# Tuning a nanobody against holo-ACP synthase

The target is holo-ACP synthase from Archangiaceae: MRLVGHGIDIVEVGRIRDLLATSREDFEPAWFTSVEQEAARQHPDPAAFYARRHAAKEAVLKALGTGLTQDIAPIDVEIQAQESGAPVVVLSGGALAVAKQLGIRRWLLSISDTEHLAIASALALQDDS

The starting nanobody, numbered sequentially along its chain, is: QVQLQESGGGLVMTGGSLRLSCAVSGRKVPLFISAWFRQAPGKEREFVSGMLLFNGETYSADSVKDRFTISRDKTKNTVYLQMNSLKPEDTAVYYCAAGQSINPESIINLEGYVYWGQGTQVTVSS

Folding the sequences together gives this model.
Amino acid sequence: MRLVGHGIDIVEVGRIRDLLATSREDFEPAWFTSVEQEAARQHPDPAAFYARRHAAKEAVLKALGTGLTQDIAPIDVEIQAQESGAPVVVLSGGALAVAKQLGIRRWLLSISDTEHLAIASALALQDDS
Amino acid sequence: QVQLQESGGGLVMTGGSLRLSCAVSGRKVPLFISAWFRQAPGKEREFVSGMLLFNGETYSADSVKDRFTISRDKTKNTVYLQMNSLKPEDTAVYYCAAGQSINPESIINLEGYVYWGQGTQVTVSS
Repeated sequence: MRLVGHGIDIVEVGRIRDLLATSREDFEPAWFTSVEQEAARQHPDPAAFYARRHAAKEAVLKALGTGLTQDIAPIDVEIQAQESGAPVVVLSGGALAVAKQLGIRRWLLSISDTEHLAIASALALQDDS
Repeated sequence: QVQLQESGGGLVMTGGSLRLSCAVSGRKVPLFISAWFRQAPGKEREFVSGMLLFNGETYSADSVKDRFTISRDKTKNTVYLQMNSLKPEDTAVYYCAAGQSINPESIINLEGYVYWGQGTQVTVSS
């Protein structure tokens, strides 16, 4: 496996909480898939949950080297949990297209948080050809 | 598809004022940040002033923070840049930009913005 991208992002949980309080109708569906929204409803603090996902999506987008574009939206990056609780990156749309063009076959994602901050680190890996 | 159109540029004397407008139109995509950037001949595009659209927080480059004010009219989907006490150094093409990022760091950086206008010329003469 060869490392071809790395991204890191940090976000304030309070900023996510403010967005959910003032702009949920625009923010939530723009940034989070239905799978992620359902998972957030099960969490005792949805703002903290969404902050972790937001940081993770930003880290993945940075590792792709593109960020958001007219063809790459935040919902193209879905963060799921394995049965172990470990985060998993699932790409669709424009983000998947870029990942395929870059030969990305695997993601490593790590997420950590405090009461106030969420941070994520993403590594994009390709096969040794 | 989101489109941004700047207006209000022109020629003004040193010490004068201009108000730039950025009309946002097109297909609905939620936007969370907006900003003005400028590019003088032979220079890179630089941040001027920006806003978090959901709460109205504003940020300005040190060189303009006492003279330029970003604002918006939610009902007209328009962002403004009020430029006072203009100097010849302010001569540039001014660009309106918008994006989906919510991070304050993204406000000052070009890569935080997905949509860009075509620019409006501001010329400050002595």

All structures and effects on binding described here are computed, not measured in a laboratory.

## 1. F54I + I102E + V114E

Does F54I + I102E + V114E bring about stronger binding than the starting design has? No, predicted binding weakens greatly, and no reliable complex emerges.

In the starting design, Phe54 in CDR2 rests on the target's Arg15 and Leu19. In CDR3, Ile102 nestles among target Arg15, Leu19, Phe27 and His54, while Val114 lies along the Leu68–Gln70 loop. Putting charges into these partly greasy sites is probably costly, though the three mutations cannot be judged separately.

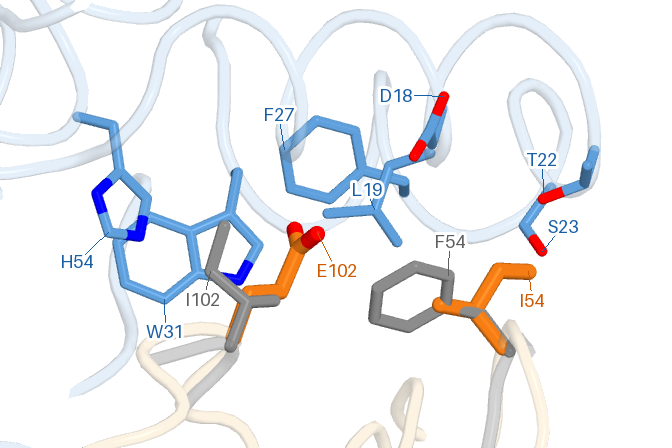
I102E and F54I are laid onto the earlier pose near target Leu19, Phe27 and His54, with old side chains gray, new ones orange and target residues blue. Throughout, dashed lines are the polar contacts of just the one model drawn; the description keeps to bonds found in a majority of the models.

## 2. P30L + N103S

What impact does P30L + N103S have on binding strength? Predicted strength falls sharply, with no dependable pose.

Pro30 in CDR1 sits against the target's helical Asp26 and Ala30, and Asn103 in CDR3 hydrogen-bonds to target Asp9. Leucine may loosen the loop, or serine may be too short to reach the aspartate. The starting sequence remains the working design.

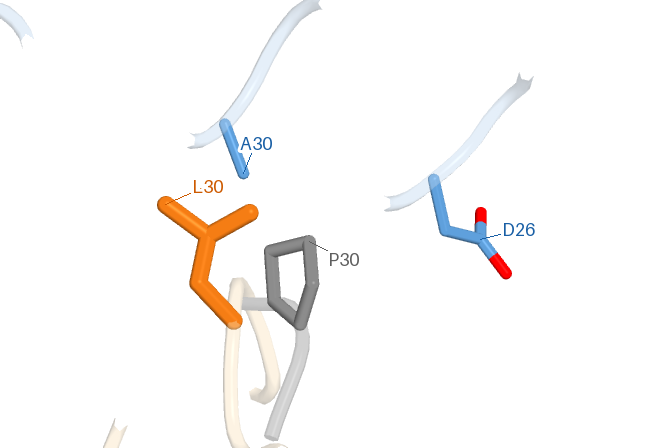
P30L is shown beside target Asp26 and Ala30.

## 3. L52R

Is a colleague right to think that L52R binds more poorly than the working design? Yes, it is predicted to bind far more poorly.

Leu52 in CDR2 only grazes the target's Arg15. The variant has no trustworthy pose to inspect, but placing one positive charge beside another is a plausible cause. Even a marginal contact can restrict what a position accepts.

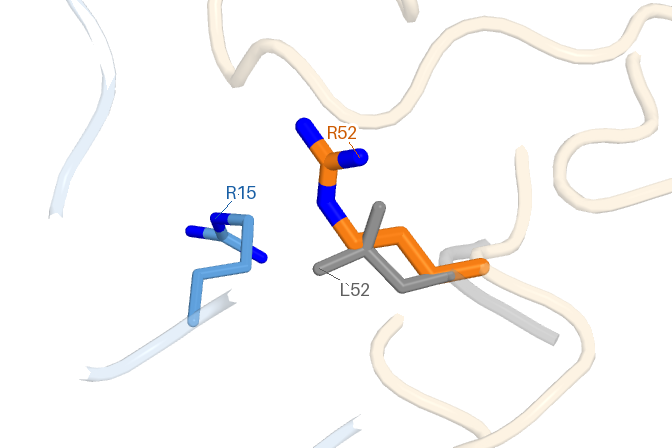
L52R is shown with target Arg15.

## 4. Q100E + P104D + Y115V

Is the interaction likely to be reinforced by Q100E + P104D + Y115V? No, it is predicted to be badly undermined, and the binder cannot be placed reliably.

All three positions lie in CDR3. Gln100 makes a backbone hydrogen bond to target Trp31, Pro104 leans on target Arg15, and Tyr115 covers target Gln70. The variant adds negative charge, frees a rigid proline position and removes an aromatic ring, any of which could contribute.

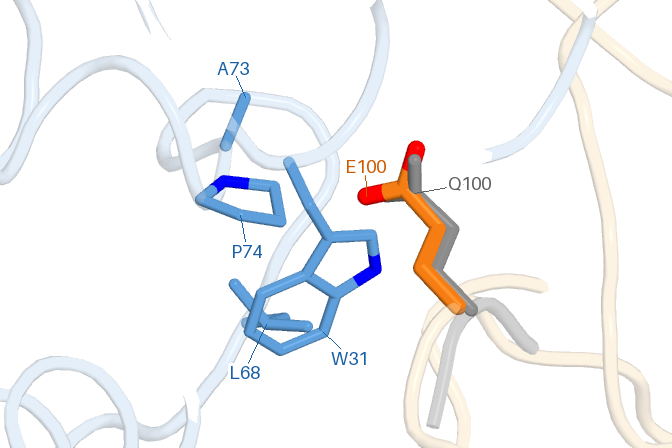
Q100E is shown among target Trp31, Leu68, Ala73 and Pro74.

## 5. F32W + S101N

Does F32W + S101N give stronger binding than the working design? No, predicted binding weakens.

Phe32 in CDR1 lies against target Asp26, Phe27 and Ala30. Tryptophan gives up Ala30 and reaches Leu19 and Ser23, while Asn101 in CDR3 turns serine's faint contact with target Glu58 into a hydrogen bond. However, the binder's Gln100 loses its bond to Trp31, and Ile102 loses touch with Phe27. The larger side chains seem to gain contacts at their neighbours' expense.

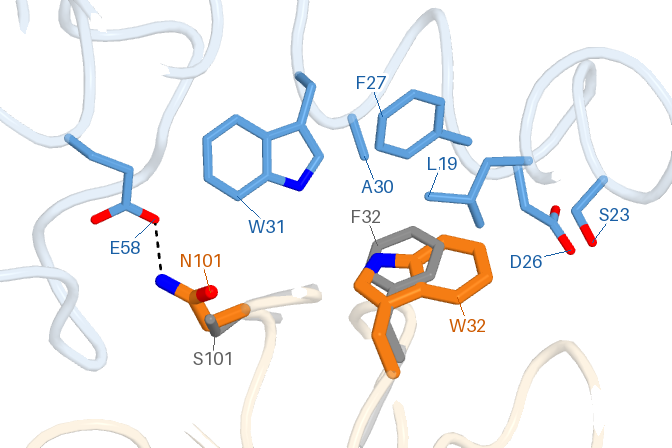
F32W and S101N are shown with target Leu19, Asp26, Phe27, Trp31 and Glu58.

## 6. Q100S

How does Q100S affect binding strength? Predicted strength decreases.

Ser100 keeps the backbone hydrogen bond to the target's Trp31, so the contacts do not explain the drop. One possibility is that the shorter side chain fills less of the space near target Leu68 and Pro74.

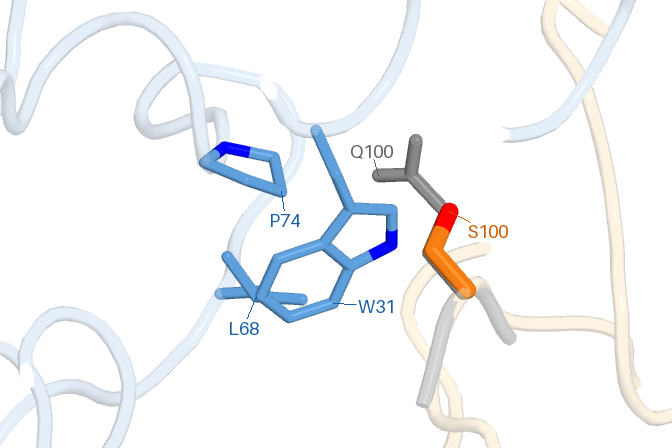
Q100S is shown near target Trp31, Leu68 and Pro74.

## 7. F54Y

Is it true, as a colleague suspects, that F54Y binds more poorly than the working design? No, it is predicted to bind more strongly.

Phe54 simply rested on the target's Arg15 and Leu19. Tyrosine keeps the Leu19 contact, adds one with Asp18 and hydrogen-bonds to Arg15. A ring with a polar tip appears well suited to a helix face that mixes greasy and charged side chains. F54Y enters the working design.

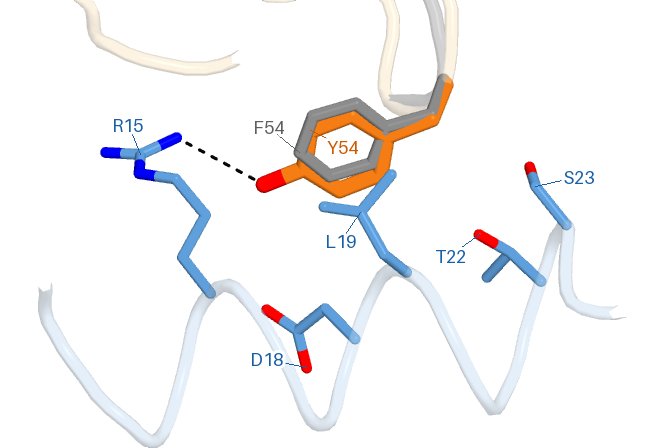
F54Y is shown against target Arg15, Asp18 and Leu19.

## 8. L52Y + Y54F

Is L52Y + Y54F likely to reinforce the interaction? No, the prediction is that it undermines it.

Tyr52 makes fuller contact with the target's Arg15 than leucine did. Phe54, however, retains only Leu19, losing the Arg15 hydrogen bond and the Asp18 contact. This reverses the previous trial's mutation, and a tyrosine at 52 apparently cannot make up for it.

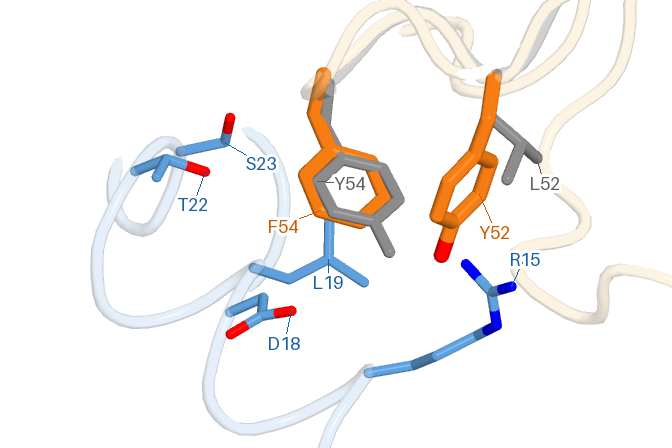
Y54F and L52Y are shown with target Arg15, Asp18 and Leu19.

## 9. N103H + P104D

Does N103H + P104D bring about stronger binding? No, modelled binding weakens.

His103 preserves the hydrogen bond to target Asp9 and also meets Val11 and His54. Asp104 stays against target Arg15 and adds a salt bridge to it. These richer contacts do not account for the result. Losing proline's rigidity or stripping water from the new side chains may cost more than the contacts return.

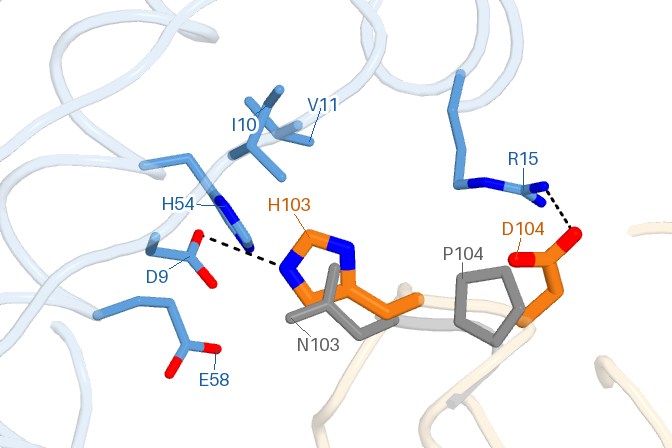
N103H and P104D are shown with target Asp9, Val11, Arg15 and His54.

## 10. Y54R + Q100E + Y115G

What does Y54R + Q100E + Y115G do to binding strength? Predicted strength drops steeply, leaving no credible pose.

Arginine replaces the binder's hydrogen-bonding tyrosine with a positive charge beside target Arg15, and glycine removes the ring covering target Gln70. As in trial 4, Q100E accompanies the loss of Tyr115, so their effects remain entangled.

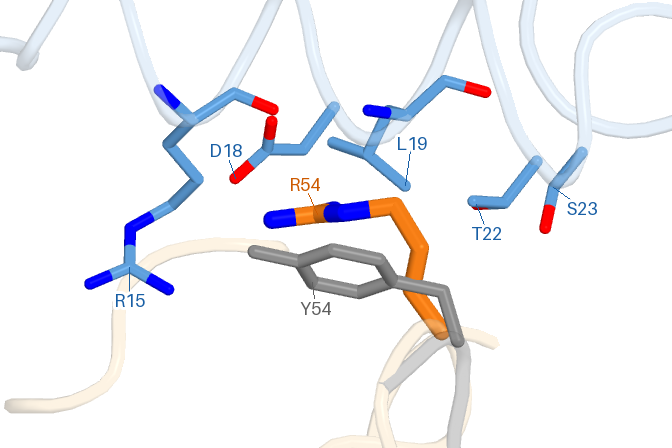
Y54R is laid onto the earlier pose beside target Arg15, Asp18 and Leu19.

## 11. F32L

Would a colleague be right to expect poorer binding from F32L? Yes, much poorer binding is predicted.

Leu32 still touches the target's Phe27 but no longer reaches Asp26 or Ala30. Being hydrophobic is apparently not enough here: the broad, flat phenyl ring seems necessary to span this stretch of helix.

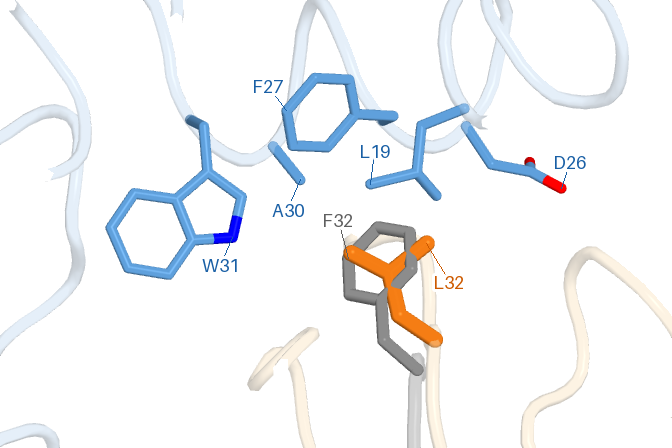
F32L is shown against target Asp26, Phe27 and Ala30.

## 12. Q100G

Is the interaction likely to be reinforced by Q100G? No, the model suggests it is undermined.

Like serine, glycine keeps the backbone hydrogen bond to target Trp31, yet fares worse than glutamine. Together the two trials suggest that side-chain size matters at position 100, although glycine may also make CDR3 floppier.

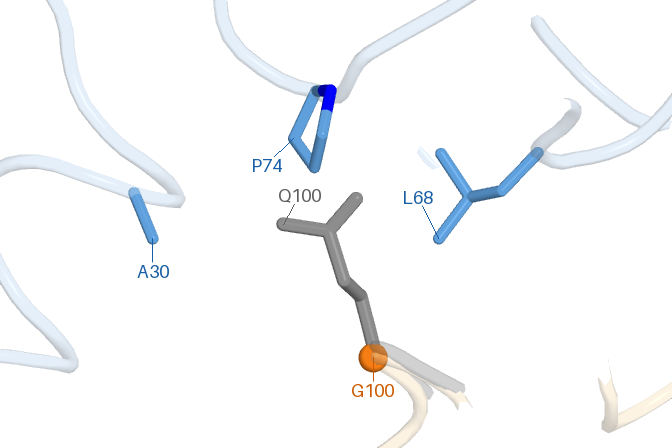
Q100G is shown near target Ala30, Leu68 and Pro74.

## 13. F32P

Does F32P produce stronger binding than the working design? No, predicted binding is far weaker.

Pro32 trades phenylalanine's contacts for one with target Trp31, and the binder shifts. Its Pro30 leaves target Asp26 and Ala30, and its Tyr54 loses the hydrogen bond to Arg15. New contacts, from binder Gln1 and Val2 to target Thr69 and from binder Arg27 to target Asp71, do not compensate. Phe32 seems to help hold the whole pose in place.

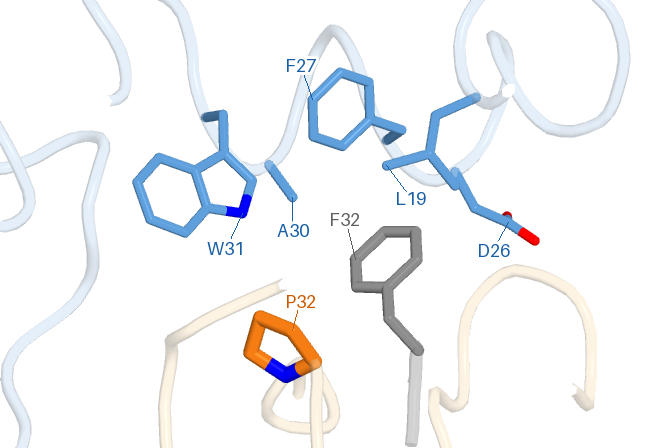
F32P is shown with target Asp26, Phe27, Ala30 and Trp31.

## 14. F32Y + Q100H + I102L

What is the impact of F32Y + Q100H + I102L? Predicted binding strength decreases greatly, and no convincing complex forms.

The binder's Phe32 and Ile102 both contact target Phe27. An added hydroxyl and a differently branched side chain look modest, but may not fit so snug a site. Histidine at 100 could also be responsible.

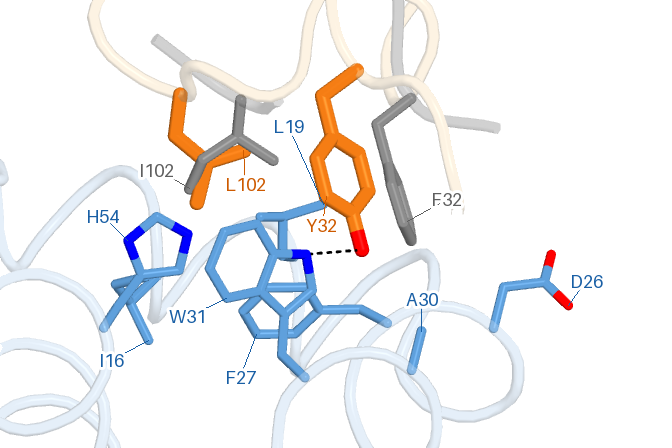
I102L and F32Y are shown around target Leu19, Phe27 and His54.

## 15. V114A

Is a colleague correct that V114A binds more poorly than the working design? No, predicted binding is comparable.

Val114 lies along target Leu68, Thr69 and Gln70. Alanine keeps Thr69 and makes a backbone hydrogen bond to Gln70, while the binder's Glu105 gains a salt bridge with target Lys62. These gains may offset the reduced packing. With no clear advantage to alanine, the working design keeps valine.

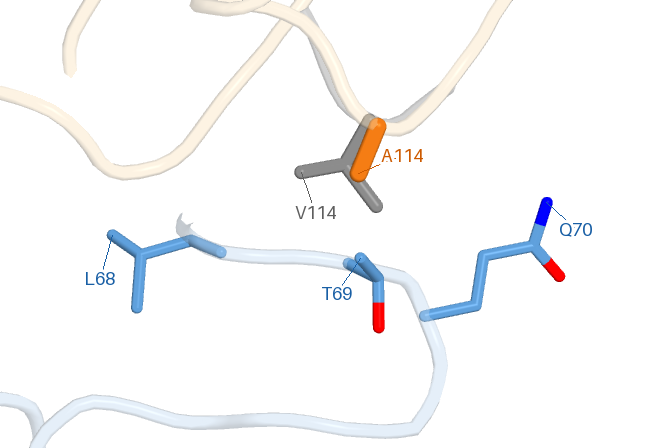
V114A is shown beside target Leu68, Thr69 and Gln70.

## 16. Y54K + V114H

Is Y54K + V114H likely to strengthen the interaction? No, it is predicted to undermine it severely, with no reliable placement of the binder.

Lysine removes the tyrosine ring and brings positive charge near target Arg15, echoing the arginines tried at 52 and 54. Histidine may also crowd the target's Leu68–Gln70 loop, so neither mutation can be singled out.

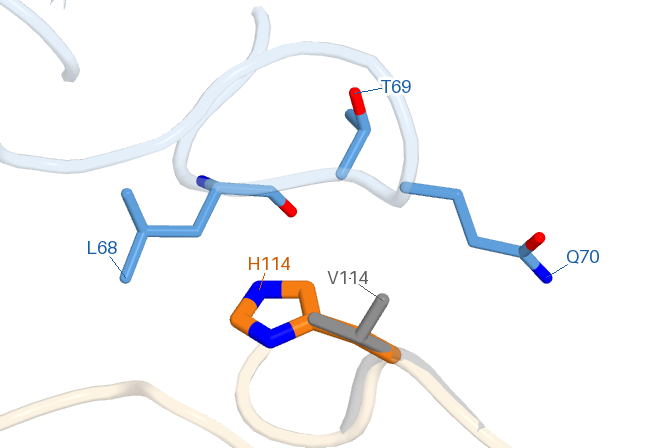
V114H is laid onto the earlier pose beside target Leu68, Thr69 and Gln70.

## 17. Q100L + N103K

Does Q100L + N103K bring about stronger binding? Yes, stronger binding is predicted.

Leu100 retains the backbone bond to target Trp31 and adds hydrophobic contact with Leu68 and Pro74, where smaller residues fared poorly. Lys103 replaces asparagine's hydrogen bond to target Asp9 with a salt bridge, hydrogen-bonds to the Ile10 backbone and touches His54. Its closeness to the target's like-charged Lys62 is apparently tolerable. Either mutation or both may supply the gain, and both join the working design.

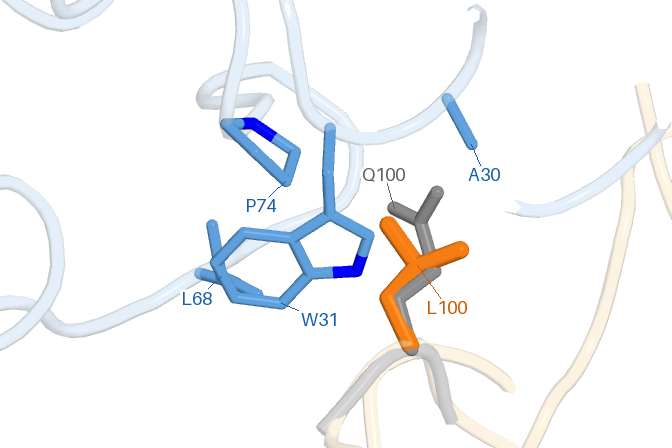
Q100L is shown among target Ala30, Trp31, Leu68 and Pro74.

## 18. L31F + S101G + Y113L

How does L31F + S101G + Y113L affect binding strength? Predicted strength increases.

Binder positions 31 in CDR1 and 113 in CDR3 make no consistent target contact before or after. Gly101 brushes target Trp31, as serine did, and now Leu68 too. Elsewhere, Tyr54 settles against target Arg15 and Lys103 against Val11, while Leu100 leaves Leu68 and Pro104 leaves Arg15. The contacts offer no clear explanation, though the loops may be subtly reshaped. All three mutations are kept.

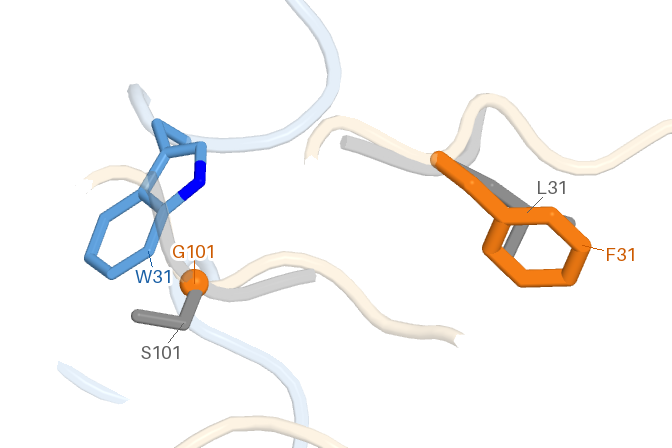
S101G and L31F are shown with target Trp31.

## What this target wants

The best design overall carries L31F + F54Y + Q100L + S101G + N103K + Y113L. It is predicted to bind far better than the starting design, with a confidently modelled interface.

Its sequence is: QVQLQESGGGLVMTGGSLRLSCAVSGRKVPFFISAWFRQAPGKEREFVSGMLLYNGETYSADSVKDRFTISRDKTKNTVYLQMNSLKPEDTAVYYCAAGLGIKPESIINLEGLVYWGQGTQVTVSS

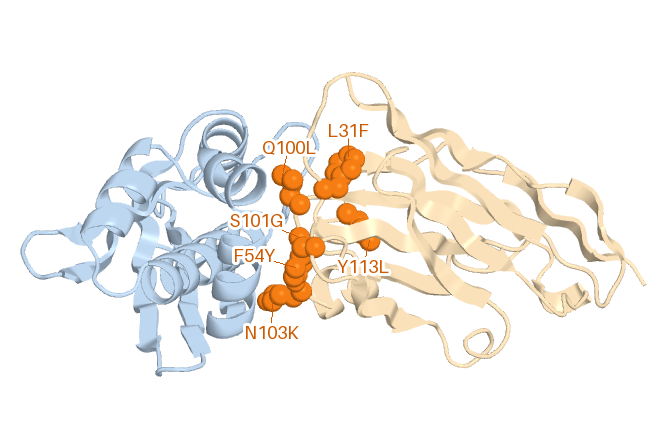
The whole final complex is shown with the target pale blue, the binder pale orange and side chains that differ from the start as orange spheres.

The predictions favor a hydrophobic centre, with the binder's Phe32 and Ile102 sharing the target's Leu19 and Phe27. The case for phenylalanine is the clearer, since Ile102 is only ever changed alongside other residues. Tyr54 adds a ring on target Leu19 and a hydrogen bond to Arg15.

In CDR3, they favor a sizeable nonpolar residue at 100, near target Pro74 and with its backbone bonded to Trp31, together with a lysine at 103 reaching target Asp9. Around the edge, Pro30 meets target Asp26, Tyr115 covers Gln70, and either valine or alanine serves at 114.

The predictions argue against shrinking position 32 or 100 and against positive charge near target Arg15. More tentatively, they discourage acids at 100, 102, 104 and 114, and the loss of Tyr115. Extra contacts alone are no guarantee of stronger predicted binding, especially when they come at the expense of existing ones.